User: The target is a DUF4911 domain-containing protein from Desulfurobacteriaceae.

Target sequence: MKKAIMKGRNLLCKVDVKDIAFLNAIFEWYHEVATVRTKDRKEGLIELWIAPTFYEDALKAIDYLKSGGFVKKFEIVKEVGDDWHKE

Starting nanobody, numbered sequentially: QVQLVESGGGMVQPGGSLRLSCAASGFTFSSYDMSWVRRAPGKGPEWVSYIFPGINRTLYADSVKGRFTISRDNAKNTLYLQMNSLKPEDTALYYCARIDIRRSLKEYWGQGTQVTVSS

Structure prediction before any mutation:
Amino acid sequence: MKKAIMKGRNLLCKVDVKDIAFLNAIFEWYHEVATVRTKDRKEGLIELWIAPTFYEDALKAIDYLKSGGFVKKFEIVKEVGDDWHKE
Amino acid sequence: QVQLVESGGGMVQPGGSLRLSCAASGFTFSSYDMSWVRRAPGKGPEWVSYIFPGINRTLYADSVKGRFTISRDNAKNTLYLQMNSLKPEDTALYYCARIDIRRSLKEYWGQGTQVTVSS
């Protein structure tokens, strides 16, 4: 998306419940990249609110956390966002 | 250049202890979070422990809680892992890792130090 960097991107993700505290701690430190919002702790559902200009970095970070063994599961379920409400 | 050199591995009987060290150079060590990650034979990497730079906060994988302690000495640019009550399932190559997810294009791991737990 040639103009995607004009706005943030929000992803609904499924993670292992036991990794939520770890992910919260990580993104508290890396808050300039993204914010984690827990949507359903019991089901391991979080939203990753990715800052403008960091979308590709956030995707690479997810791959790094998975491939490095830092999280057992990190699945992007769908993108959610402000355009959602205009269905 | 960023360098991470692990040491302190070896062979030990179940119930024994080892202390791993990671000497860091080529970057401002005190500014980065650091982690220990292990790779058992035939397995993918498994995160073991994590330590933040500017807060007194450590995180542990469930499999090592209460047995392992991560620490750092910023004056010596050294990361440590104290491993107590070792079990055969702790047998793995242990890596020291510098973490910076803002720059996920660069991954800095050492060469690893072997820990073998067997009777």

Model: All structures and binding effects here are inferred by computation rather than observed.

User: Does Y50I/R57S leave binding intact?

Model: No, it is predicted to impair binding. In the binder's CDR2, Y50 rests against target F22, I26 and F70, while R57 grazes target A25 and E28. The mutant cannot be placed reliably, so lost aromatic packing is only a possible cause.

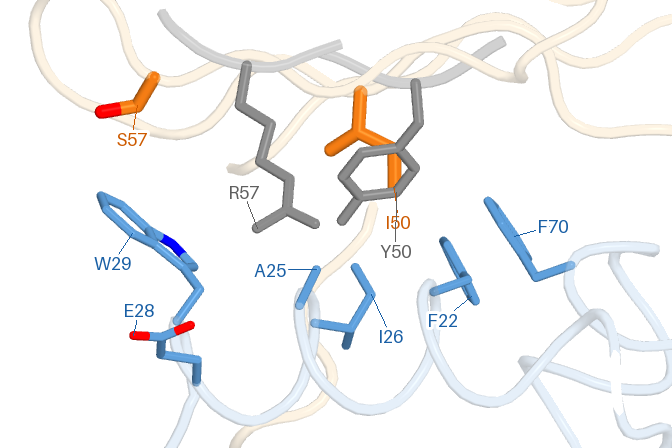
Y50I/R57S near target F22, I26, E28 and F70, with old side chains gray, new ones orange and target residues blue. Dashes in these pictures mark polar contacts in a single prediction; the description keeps to bonds found in a majority of the models.

User: Does R102K bind more tightly or more loosely than the starting design?

Model: More tightly, by prediction, and it becomes the current lead. This CDR3 lysine keeps arginine's salt bridge to target E32 and contact with Y30, and adds packing against target E32 and F54. Its smaller charged tip may fit better.

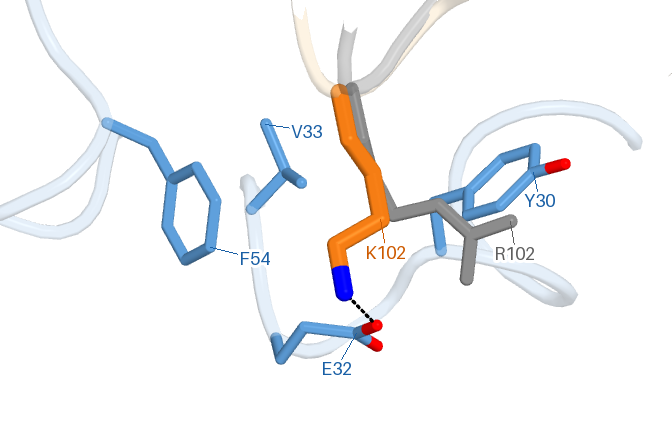
R102K beside target Y30, E32 and F54.

User: Would you expect F52Y to loosen the binder's hold?

Model: Yes, the predicted hold loosens greatly. Binder F52 lies against target I26, W29 and Y30. An added hydroxyl may suit that hydrophobic patch poorly, but there is no dependable mutant structure to show it.

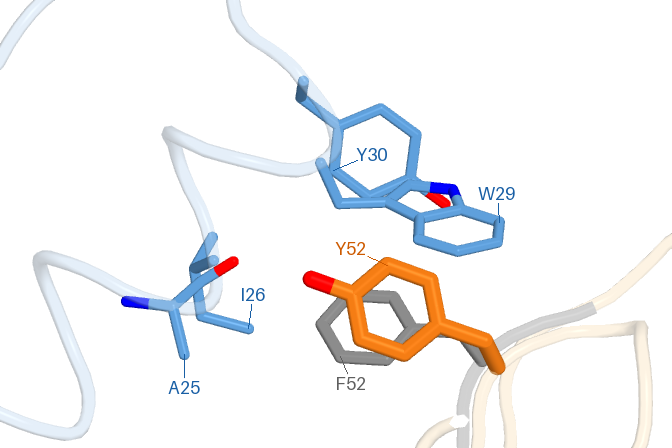
F52Y laid onto the earlier pose, with target I26, W29 and Y30.

User: Evaluate R57L: better binder, worse binder, or equivalent?

Model: A worse binder, as modelled. In the current lead, R57 forms a salt bridge with target E28 and leans on W29. Leucine keeps only the W29 contact, suggesting that the charge matters.

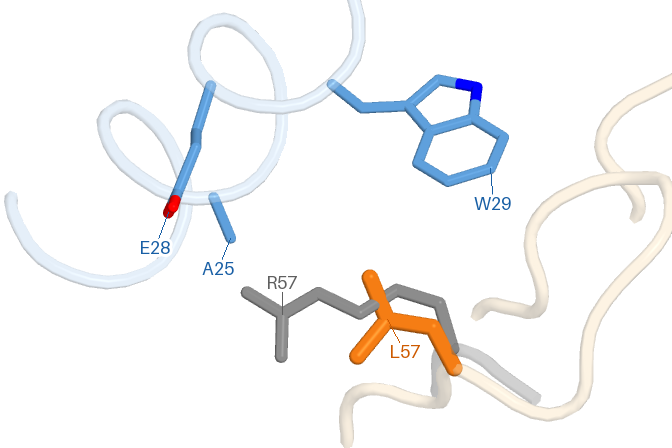
R57L near target E28 and W29.

User: Does P53S/S104P leave binding intact?

Model: Yes, and predicted binding improves, making this the current lead. Binder S104 meets only K60 on a target helix, whereas proline's ring also reaches A61 and Y64. Binder S53 largely gives up proline's contact with target W29, which gains a hydrogen bond from binder D33. The broader helix packing may explain the gain, though neither edit is isolated.

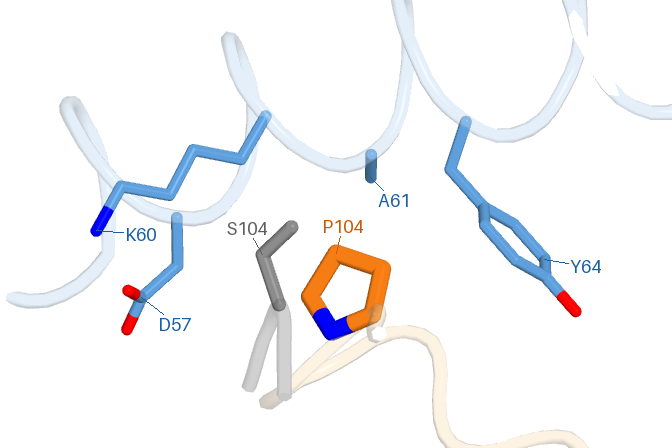
S104P with target K60, A61 and Y64.

User: Is S53N/G54Q tighter or looser than the current lead?

Model: Looser, in the prediction. Both old residues skim target W29. Binder Q54 now packs against it and N53 brushes target Y30, but binder D33 loses its hydrogen bond to W29, perhaps outweighing the new packing.

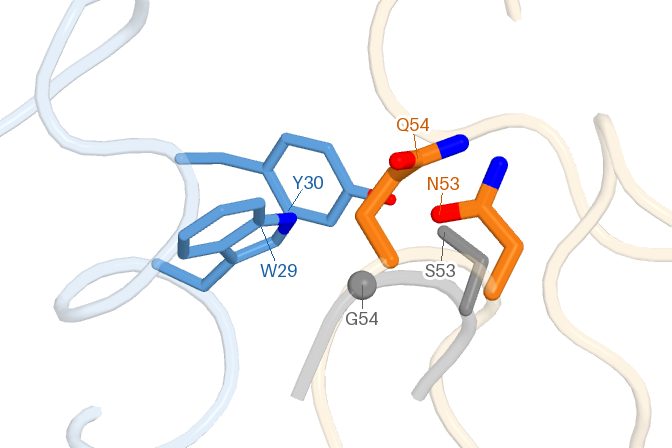
S53N/G54Q beside target W29 and Y30.

User: Would you expect I55G/K106E to loosen the hold?

Model: Yes, it is expected to loosen. Binder I55 touches target W29 and glycine does not, and binder D33 again loses its bond to W29. Binder position 106 has no lasting target contact with either charge. The cost cannot be assigned to one edit.

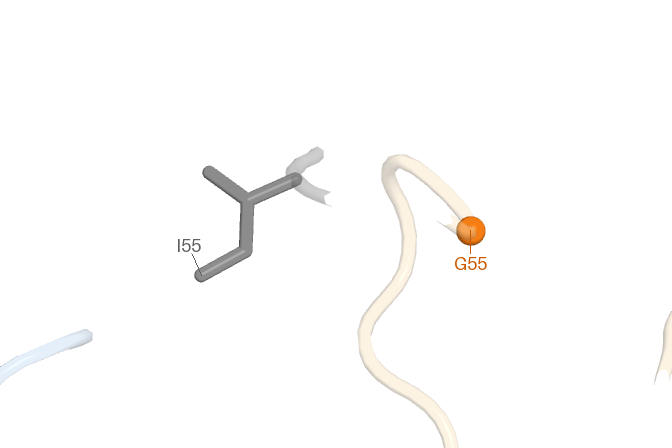
I55G, with the old binder laid onto the new pose.

User: Evaluate S53P/I55G: better, worse, or equivalent?

Model: A better binder by prediction, so both edits enter the current lead. Restored P53 packs against target W29 as G55 lets go of it, and binder D33 and F52 regain packing with target Y30. Proline may steady CDR2 enough to make isoleucine dispensable, but I55G is never tested alone.

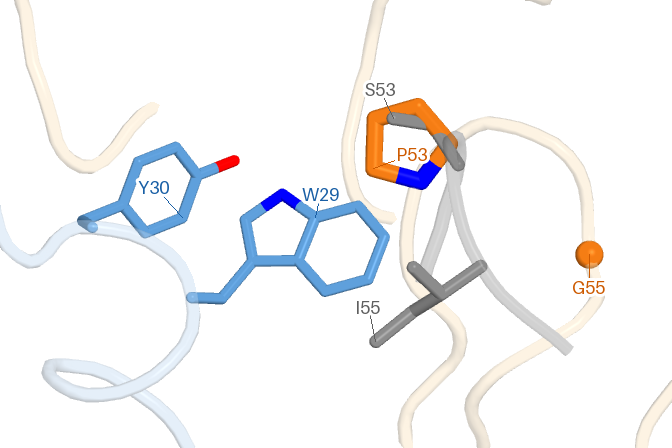
S53P/I55G near target W29 and Y30.

User: Does R57H/L59F leave binding intact?

Model: No, predicted binding suffers badly. Binder R57 pairs with target E28, and L59 sits against target F22 and A25. Histidine is shorter than arginine and mostly neutral, and phenylalanine could crowd the helix, but without a trustworthy pose these remain guesses.

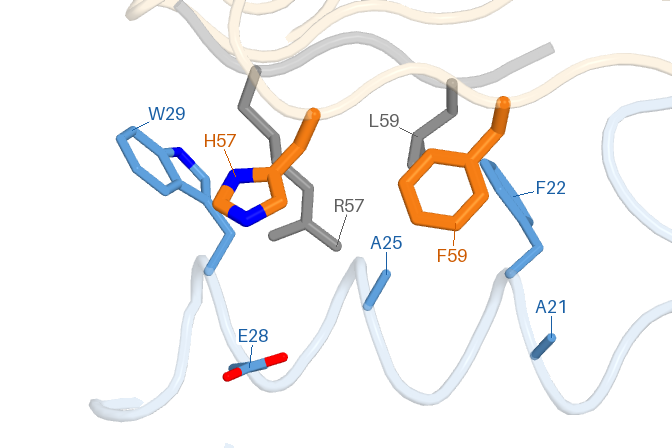
R57H/L59F with target F22, A25, E28 and W29.

User: Does P53S/K102L bind more tightly or more loosely?

Model: Far more loosely, as computed. Binder L102 keeps target Y30 but loses lysine's E32 salt bridge and F54 contact, while binder S53 parts from target W29. Since P53S also appears in an improved mutant, the missing charge is the likelier cause.

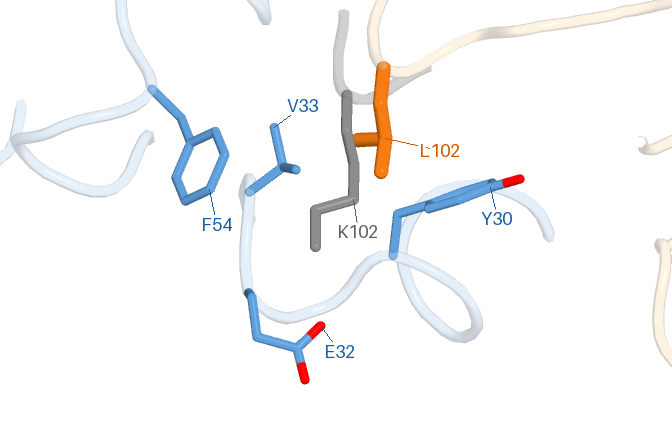
K102L beside target Y30, E32 and F54.

User: Would you expect F52L to loosen the hold?

Model: Yes, the modelled hold weakens sharply. Of phenylalanine's target partners, I26, W29 and Y30, leucine retains only W29. Hydrophobicity alone seems insufficient to span this patch.

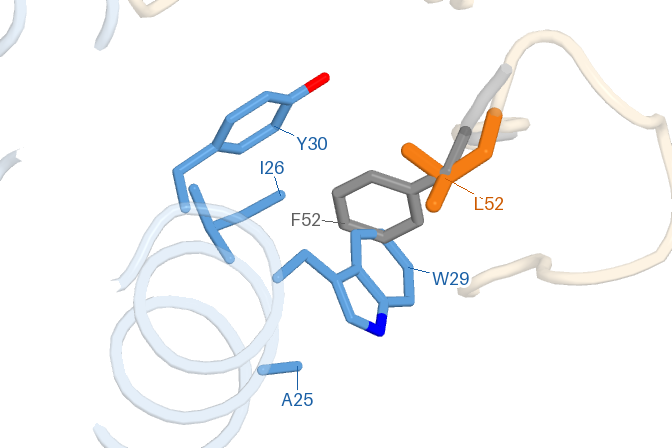
F52L near target I26, W29 and Y30.

User: Evaluate P104G/K106T against the current lead.

Model: A much worse binder, by prediction. Binder P104 nestles against target D57, K60, A61 and Y64, its backbone hydrogen-bonding to Y64. Glycine only grazes them, and binder position 106 hardly reaches Y64 before or after. Losing proline's packing and rigidity probably matters most, although the edits come together.

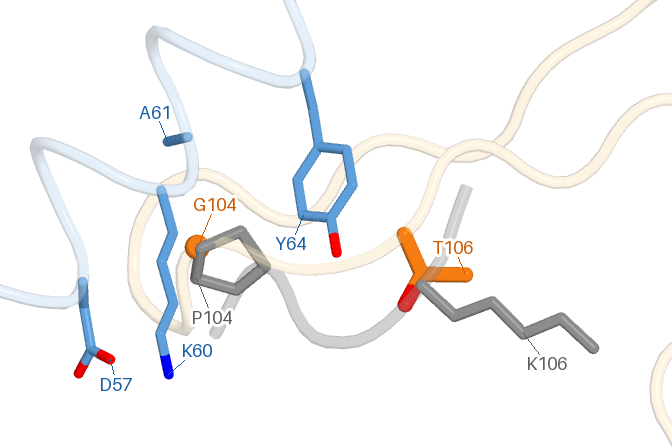
P104G/K106T with target D57, K60, A61 and Y64.

User: Does Y50F/K102Y leave binding intact?

Model: No, it severely impairs predicted binding, and no reliable pose emerges. Binder Y50, which lies against target F22, I26 and F70, loses its hydroxyl, and position 102 loses the charge that pairs with target E32. Either could contribute.

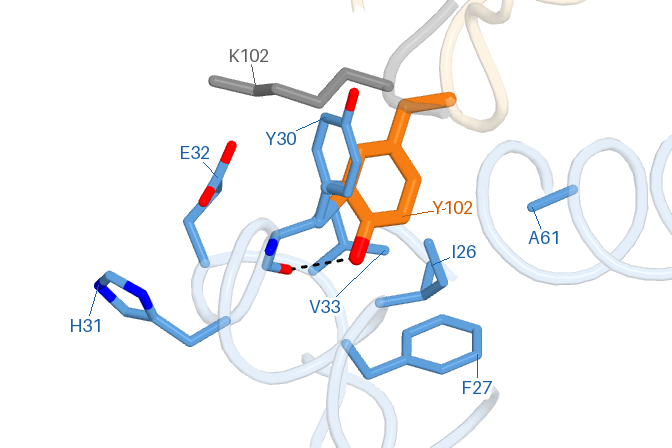
K102Y near target F27, Y30 and E32.

User: Is F52M tighter or looser than the current lead?

Model: Much looser, as modelled. Methionine meets target A25 in place of I26, W29 and Y30, and binder D33 loses its hydrogen bond to Y30. A flexible chain appears to be a poor substitute for the flat ring.

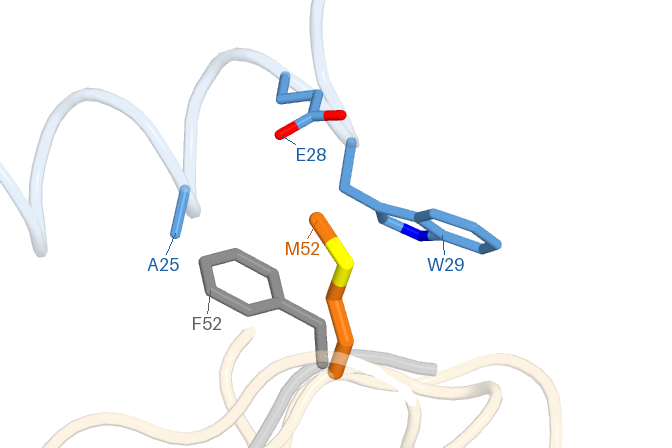
F52M with target A25, E28 and W29, the old binder laid onto the new pose.

User: Would you expect I101F to loosen the hold?

Model: Yes, a large loss is predicted. Like isoleucine, phenylalanine touches target I26, Y30 and A61, but it trades L65 for F27. Binder E107 loses its hydrogen bond to target S67, and framework residues W109 and P45 leave target G68 and G69, respectively. The extra bulk may shift the binder.

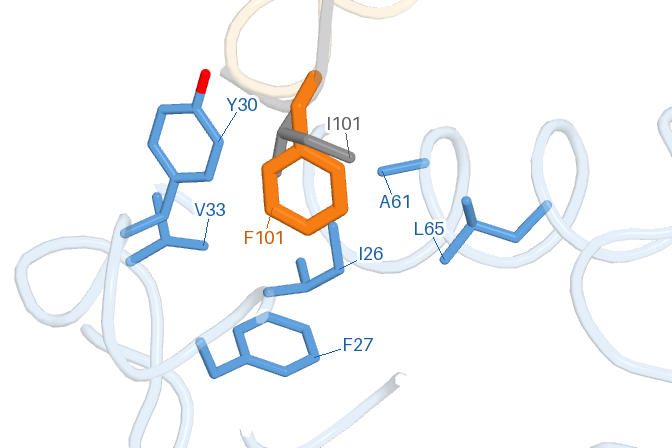
I101F among target I26, F27, Y30, A61 and L65.

User: Evaluate R57M/P104H: better, worse, or equivalent?

Model: Far worse, in the prediction. Binder M57 contacts target A25, E28 and W29 but cannot form arginine's salt bridge. Binder H104 hydrogen-bonds to the backbone of target D57 and A61, yet gives up proline's contacts with Y64. The new interactions apparently fail to repay the losses.

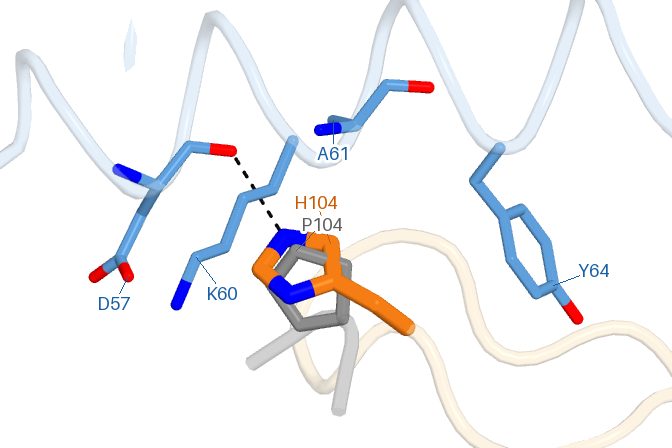
P104H beside target D57, K60, A61 and Y64.

User: Does F52Y leave binding intact when made on the current lead?

Model: No, predicted binding again falls steeply. Tyrosine keeps target W29 but leaves I26 and Y30, hydrogen-bonding instead to the backbone of A25. Satisfying the hydroxyl may draw the ring out of place.

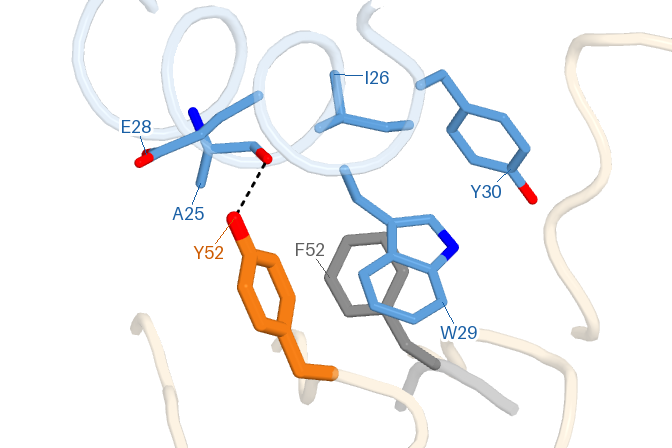
F52Y with target A25, I26, W29 and Y30.

User: Which design is best overall?

Model: The one carrying I55G/R102K/S104P. It is predicted to bind far better than the start, with a confidently modelled interface.

Final sequence: QVQLVESGGGMVQPGGSLRLSCAASGFTFSSYDMSWVRRAPGKGPEWVSYIFPGGNRTLYADSVKGRFTISRDNAKNTLYLQMNSLKPEDTALYYCARIDIKRPLKEYWGQGTQVTVSS

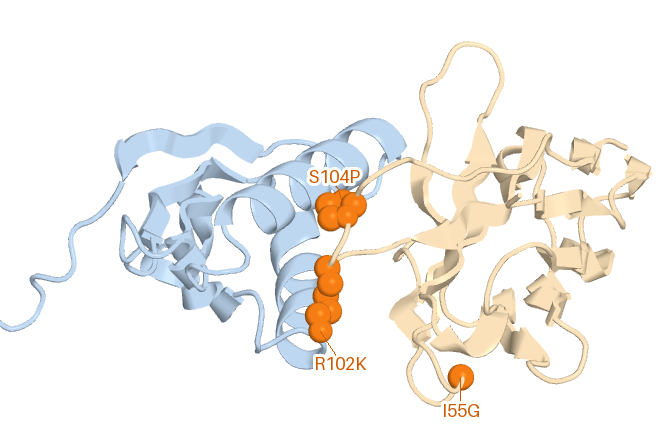
The final complex, with the target pale blue, the binder pale orange and I55G/R102K/S104P as orange spheres.

User: What does this target want from a binder?

Model: The predictions favor closely fitted hydrophobic side chains on the target helix bearing I26, W29 and Y30. That means phenylalanine at binder position 52 and isoleucine at 101, with P53 against target W29. Binder W47, Y50 and L59 cover target F22, while S35, V37 and I99 help enclose target F70, though none of these is edited alone.

They also favor positive charges facing two target glutamates: binder R57 for E28, and lysine over arginine at 102 for E32. Proline at binder position 104 appears to suit the target helix around Y64, on evidence from paired edits.

The changes they disfavor are tyrosine, leucine or methionine at binder position 52, phenylalanine at 101 and loss of the charge at 57. Less certainly, they also argue against an uncharged residue at 102 and glycine or histidine at 104.